Researcher: The binder covers the surface around the active site of bacterial thioredoxin, including the neighbouring loops and a short helix.
The target sequence is: MSAEESAVKAVDGGSFAAAVIERSAQLPVLVDFWAEWCGPCKAVAPVLEELAARHAGKLEVVKLDVDASRDCAVEHAITGIPTVILFKDGQPVARETGALPLEQYAALVQPHLS
The starting binder is: RRPVLQDGEATVYLDDDGDTVIVLDEPNVSIFLRIPRDGKNDELQLRLVREQFPDHYPVFKRLFDRARRLQRELNQ

The two are predicted to dock like this:
Amino acid sequence: MSAEESAVKAVDGGSFAAAVIERSAQLPVLVDFWAEWCGPCKAVAPVLEELAARHAGKLEVVKLDVDASRDCAVEHAITGIPTVILFKDGQPVARETGALPLEQYAALVQPHLS
Amino acid sequence: RRPVLQDGEATVYLDDDGDTVIVLDEPNVSIFLRIPRDGKNDELQLRLVREQFPDHYPVFKRLFDRARRLQRELNQ
Repeated sequence: MSAEESAVKAVDGGSFAAAVIERSAQLPVLVDFWAEWCGPCKAVAPVLEELAARHAGKLEVVKLDVDASRDCAVEHAITGIPTVILFKDGQPVARETGALPLEQYAALVQPHLS
Repeated sequence: RRPVLQDGEATVYLDDDGDTVIVLDEPNVSIFLRIPRDGKNDELQLRLVREQFPDHYPVFKRLFDRARRLQRELNQ
């Protein structure tokens, strides 16, 4: 997949309220907390792209660079990456730390999809 | 980014803003602690590492204390 077809868009601390919190009132938003130096984060990125594509219209997946948005990472208690947090109706409803296979991410989000 | 210290599997890096970052890499997760020059959130960040990664906390605490001592010496 080319970068022009990526389903996972970047967000930051400045856009978090609108792109994650407010957006999650319309459909669940999964946030991937990552960093450029994090090998497991890079290994899981294509898995999260596939998750996003599989659930288009039912789930939105975004990513946040913890080095670019340091206060946001602290506010969400991120000290291990990759960490995913699923937001629904403005609230975190699921969280998992560590690179996982696709089907484990699918199982994490499934109970919260419409 | 360049390593400046290492203690077992943990490495200390200096980022572009002059903050110290302690990183420990495991196969499926990277654990990190950022040490900003102003000391903001130090106690919280140490507590998060202790709670989430208790087996790695001692090396993070040891490197944190060394980095903070060095920062104080350089600022005097």
How do they meet?

Modeller: Nothing here is measured; structures and outcomes alike are computed predictions. A binder strand pairs with the target's backbone at Thr79 and Ile81, placing the binder's Phe32 against target Trp37, Val66 and Ile78. Charged binder residues face target Asp67, Arg70 and Asp71. Every change is to the binder, and each candidate is compared with its parent, the best design so far.

Researcher: Binder Asp19 forms a salt bridge with target Arg70, and Leu48 rests on target Ala77. Does changing aspartate 19 to glutamate and leucine 48 to tryptophan improve the fit?

Modeller: No, predicted binding is about the same, so the parent stays. Glu19 keeps the bridge, and Trp48 also reaches target Val74, apparently without benefit.

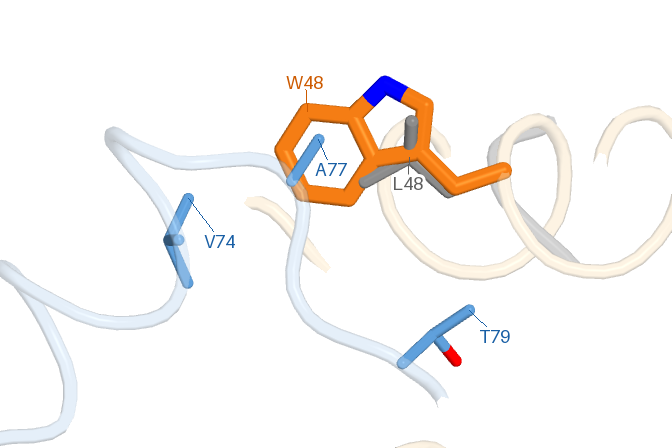
Leucine 48 to tryptophan near target Val74, Ala77 and Thr79, with the old side chain gray, the new one orange and target residues blue. In every panel, a dashed line is a polar contact in that particular model; some don't hold up in repeat predictions, and the text doesn't count them.

Researcher: Suppose we change arginine 1 to tyrosine and isoleucine 31 to phenylalanine. Arg1 lies against target Trp37, while Ile31 grazes target Thr79 and Gly80. What happens?

Modeller: Predicted binding weakens sharply, and both are dropped. Tyr1 hydrogen-bonds to target Trp37 and Asp67, and Phe31 remains marginal, but binder Ser30 loses target Cys38 and binder Lys40 loses target Asp71. The added bulk may shift the binder, though neither change can be singled out.

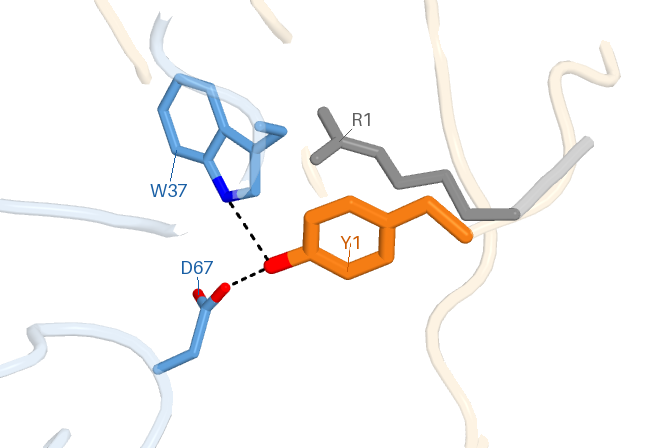
Arginine 1 to tyrosine, with target Trp37 and Asp67.

Researcher: Binder Pro27 only brushes target Pro40. Would proline 27 to alanine tighten or loosen the grip?

Modeller: Neither, by prediction, so proline stays. Ala27 is equally peripheral, and the salt bridge from binder Lys40 to target Asp71 disappears at no evident cost.

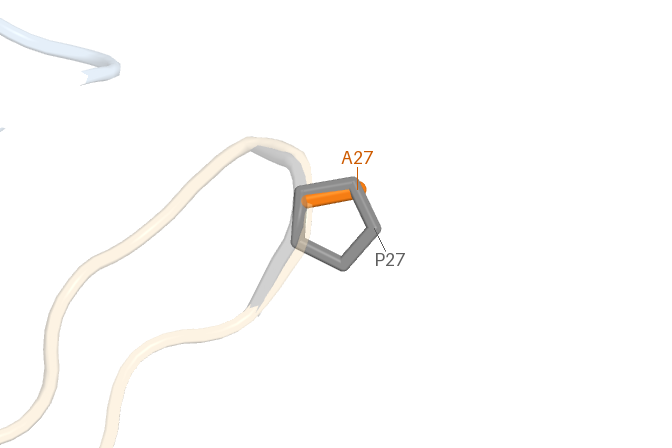
Proline 27 to alanine, with no target residue close enough to draw.

Researcher: Binder Pro36 has no lasting contact with the target. What would you expect from proline 36 to arginine?

Modeller: Stronger predicted binding, and this candidate becomes the parent. Arg36 forms a salt bridge with target Asp71, and binder Gln45 now meets target Val74. These gains seem to outweigh sitting near the positive target Arg70, which also loses its bridges to binder Asp15 and Asp17.

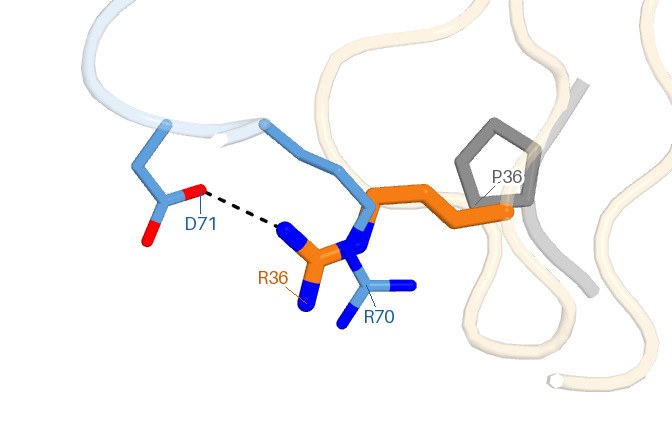
Proline 36 to arginine, with target Arg70 and Asp71.

Researcher: Binder Asn28 hydrogen-bonds to target Ala99, backbone to backbone. Does asparagine 28 to arginine improve the interface?

Modeller: No, modelled binding is essentially unchanged, and asparagine stays. Arg28 keeps that bond, which needs no particular side chain.

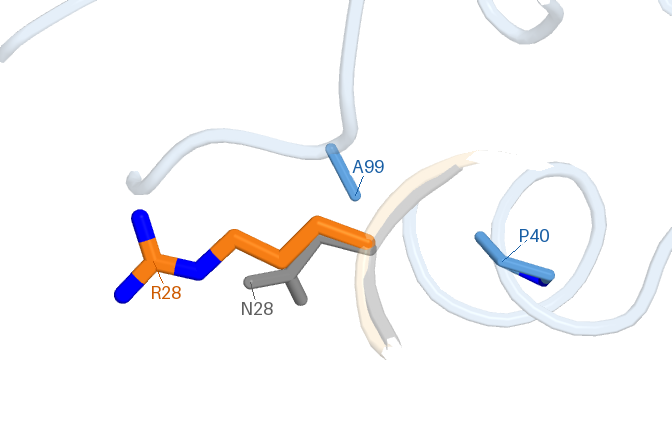
Asparagine 28 to arginine, with target Pro40 and Ala99.

Researcher: Suppose we change lysine 40 to histidine, where the lysine pairs with target Asp71. What happens?

Modeller: Little is predicted to change, so lysine stays. His40 hardly reaches Asp71, but binder Arg36 may satisfy that charge already.

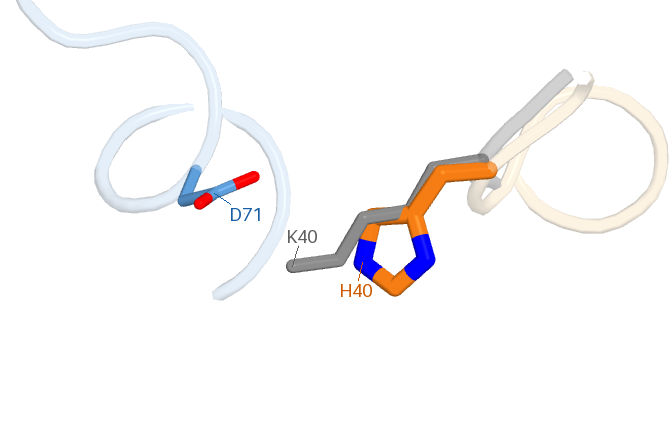
Lysine 40 to histidine, with target Asp71.

Researcher: Binder Val12 has no consistent target contact, and Gln45 touches target Val74. Would valine 12 to alanine with glutamine 45 to asparagine tighten or loosen the grip?

Modeller: Tighten it, the prediction says, and both enter the new parent. Ala12 remains off the interface, and the shorter Asn45 only skims Val74. These contacts don't explain the gain, and neither change can take the credit alone.

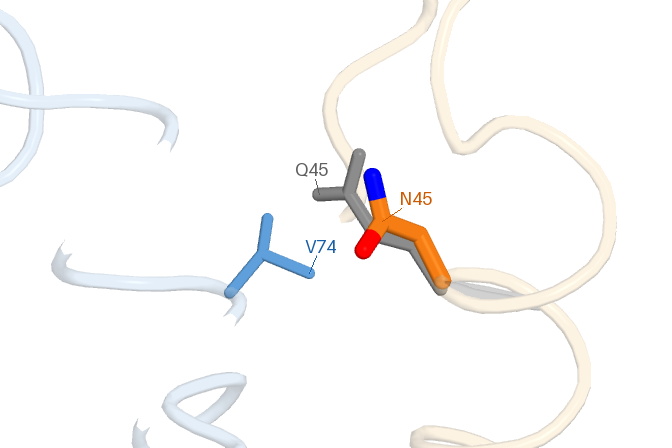
Glutamine 45 to asparagine, with target Val74.

Researcher: What would you expect from alanine 12 to valine with arginine 36 to aspartate? Ala12 is off the interface, while Arg36 bridges to target Asp71 beside Arg70.

Modeller: Much weaker predicted binding, so the parent stands. Val12 makes no steady contact, Asp36 only grazes target Arg70, and binder Leu44 loses its contact with target Val74. Replacing the bridge with a negative charge near Asp71 is a plausible cause, but the restored valine could contribute.

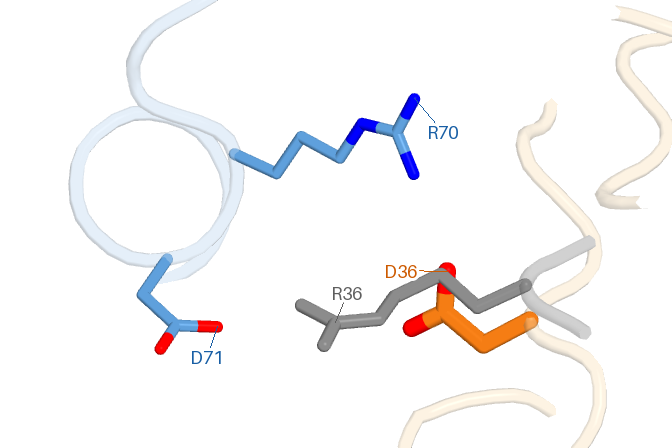
Arginine 36 to aspartate, with target Arg70 and Asp71.

Researcher: In the parent, Leu44 leans on target Val74. Does leucine 44 to lysine improve the fit?

Modeller: No, computed binding holds level, and leucine stays. Lys44 still covers Val74, probably with the hydrocarbon part of its side chain.

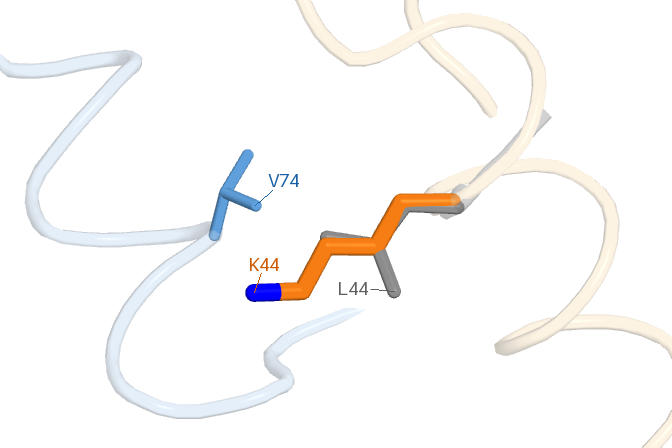
Leucine 44 to lysine, with target Val74.

Researcher: Suppose we change lysine 40 to leucine and leucine 44 to methionine, at those same contacts with target Asp71 and Val74. What follows?

Modeller: Hardly any predicted difference, and neither is kept. Leu40 lets go of the target, and Met44 scarcely meets Val74, suggesting both contacts are dispensable.

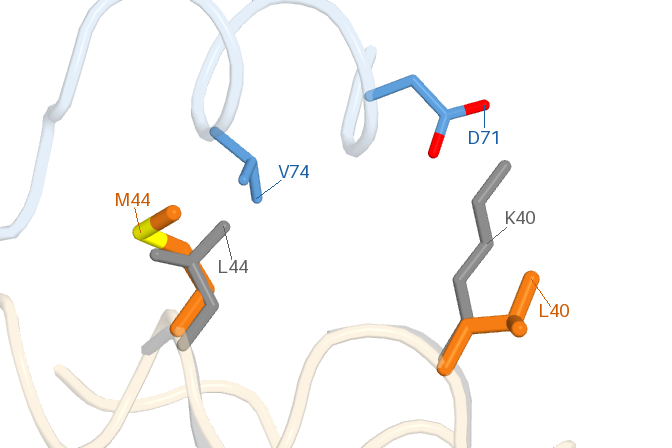
Leucine 44 to methionine and lysine 40 to leucine, with target Asp71 and Val74.

Researcher: Binder Phe53 covers target Thr79 and Gly80. Would phenylalanine 53 to histidine tighten or loosen the grip?

Modeller: Neither, in the prediction, so phenylalanine stays. His53 hydrogen-bonds to Thr79, perhaps offsetting the lost packing.

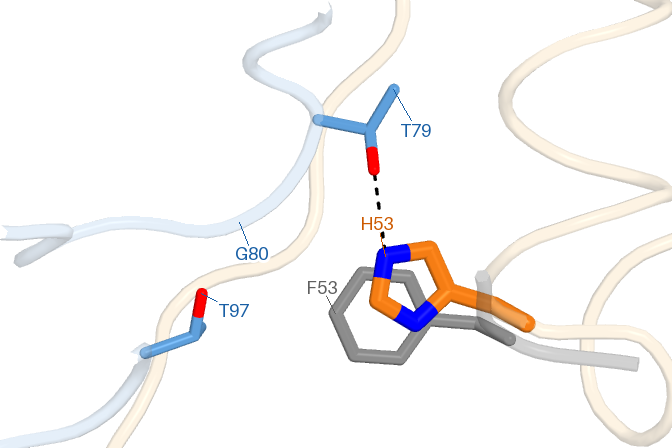
Phenylalanine 53 to histidine, with target Thr79, Gly80 and Thr97.

Researcher: What would you expect from asparagine 28 to methionine, at the backbone bond to target Ala99?

Modeller: Probably no effect on predicted binding, and the parent stays. Met28 preserves the bond as arginine does, again suggesting that the backbone does the work.

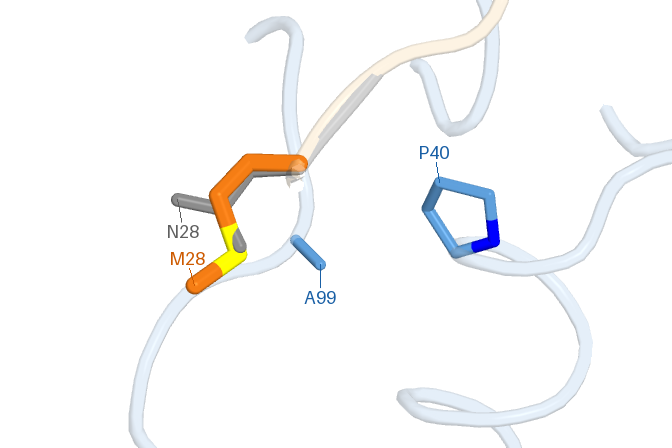
Asparagine 28 to methionine, with target Pro40 and Ala99.

Researcher: Binder Val29 sits against target Gly80 and Ile81. Ser30 touches target Trp37 and Cys38 and pairs with Ile81's backbone. Does valine 29 to asparagine with serine 30 to phenylalanine improve the fit?

Modeller: No, predicted binding falls steeply, and both are dropped. Asn29 leaves Gly80 and Ile81 for target Thr97. Phe30 keeps serine's contacts and adds target Pro40, while binder Asp17 regains target Arg70. Losing nonpolar packing at 29 or crowding the active site at 30 could each be responsible.

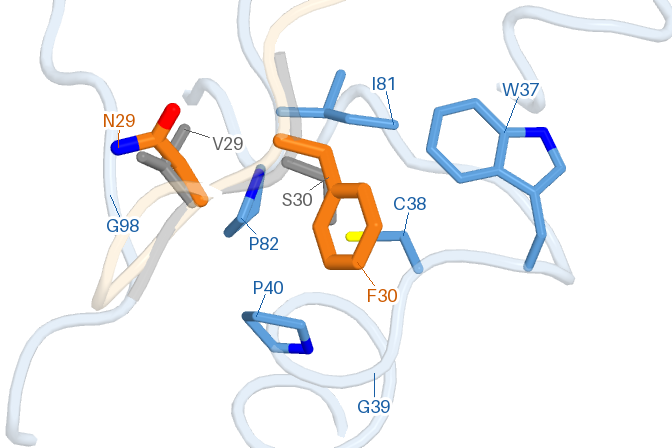
Serine 30 to phenylalanine and valine 29 to asparagine, with target Trp37, Cys38, Pro40 and Ile81 among the residues drawn.

Researcher: Suppose we change only valine 29 to isoleucine, against target Gly80 and Ile81. What happens?

Modeller: Predicted binding barely moves, so valine stays. Ile29 retains Gly80 and trades Ile81 for target Thr97. Losing Ile81 here therefore seems tolerable, at least with a branched, nonpolar side chain suited to a strand.

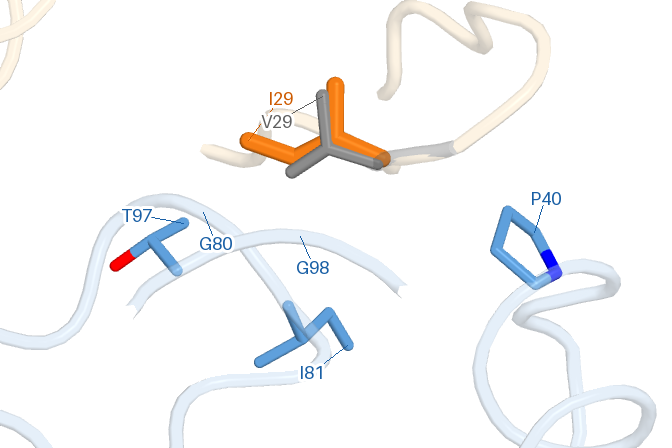
Valine 29 to isoleucine, with target Gly80, Ile81 and Thr97 among the residues drawn.

Researcher: Would serine 30 to alanine with valine 49 to isoleucine tighten or loosen the grip? Ser30 meets target Trp37, Cys38 and Ile81, and Val49 meets target Thr79.

Modeller: Neither is predicted, and the parent stands. Ala30 loses Trp37 but keeps Cys38 and the backbone bond, while Ile49 still touches Thr79. Serine's hydroxyl appears unnecessary.

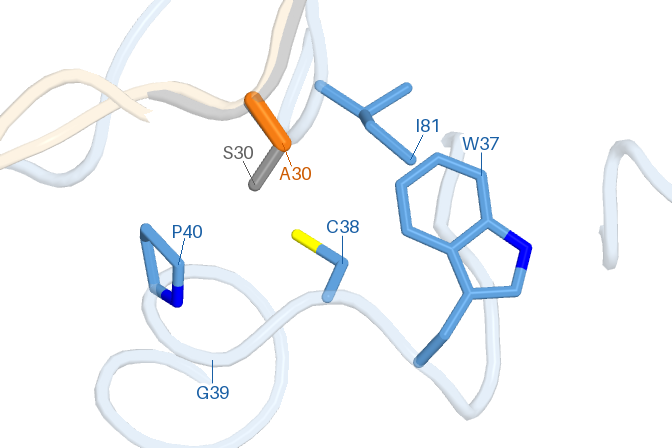
Serine 30 to alanine, with target Trp37, Cys38 and Ile81 among the residues drawn.

Researcher: What would you expect from proline 27 to glutamate with lysine 40 to glutamine? The proline brushes target Pro40, and the lysine bridges to target Asp71.

Modeller: Much the same predicted binding, so neither is kept. Glu27 remains peripheral, Gln40 makes no lasting contact, and binder Asn41 slips off target Val74. These edge contacts seem to matter little.

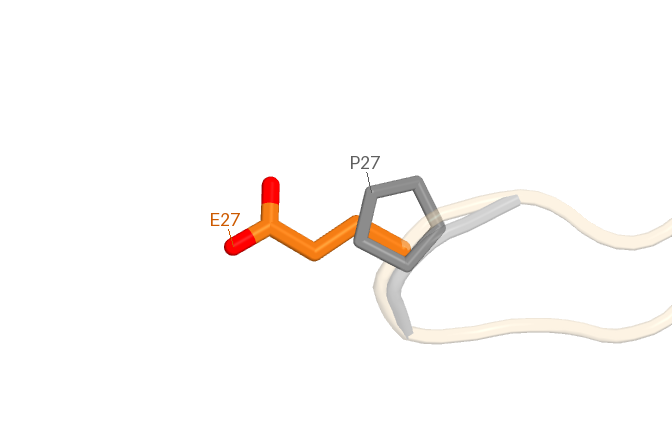
Proline 27 to glutamate, with no target residue near enough to show.

Researcher: Which design is best overall?

Modeller: The one carrying proline 36 to arginine, valine 12 to alanine and glutamine 45 to asparagine. It is predicted to bind far better than the start, with a confidently modelled interface.
Its sequence is: RRPVLQDGEATAYLDDDGDTVIVLDEPNVSIFLRIRRDGKNDELNLRLVREQFPDHYPVFKRLFDRARRLQRELNQ

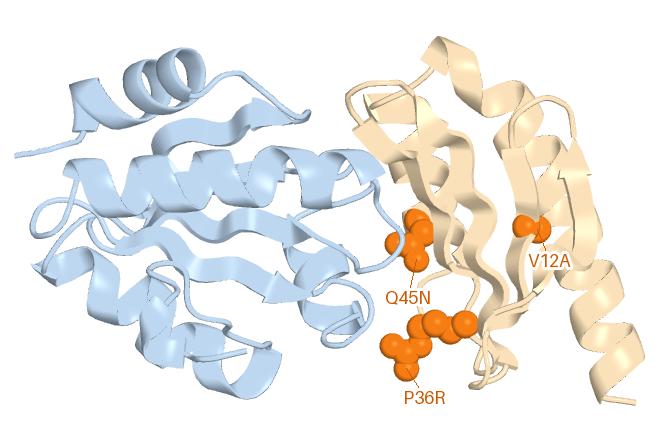
The whole final complex, with the target pale blue, the binder pale orange and side chains that differ from the start as orange spheres.

Researcher: What does this target want from a binder?

Modeller: The predictions favor a strand paired with target Thr79 and Ile81, with a branched nonpolar residue at binder position 29 and a small one at 30. Binder Phe32 fills the hydrophobic patch beside target Trp37, and Arg34 pairs with target Asp67, though neither is varied here. Arginine at binder 36, facing target Asp71, gives the only gain traceable to a single change. Alanine 12 and asparagine 45 are favored together, while binder positions 27, 28, 40 and 44 tolerate varied chemistry.

The combinations to avoid are aromatics at binder 1 and 31, asparagine 29 with phenylalanine 30, and aspartate 36 with valine 12. Extra contacts alone do not ensure better predicted binding.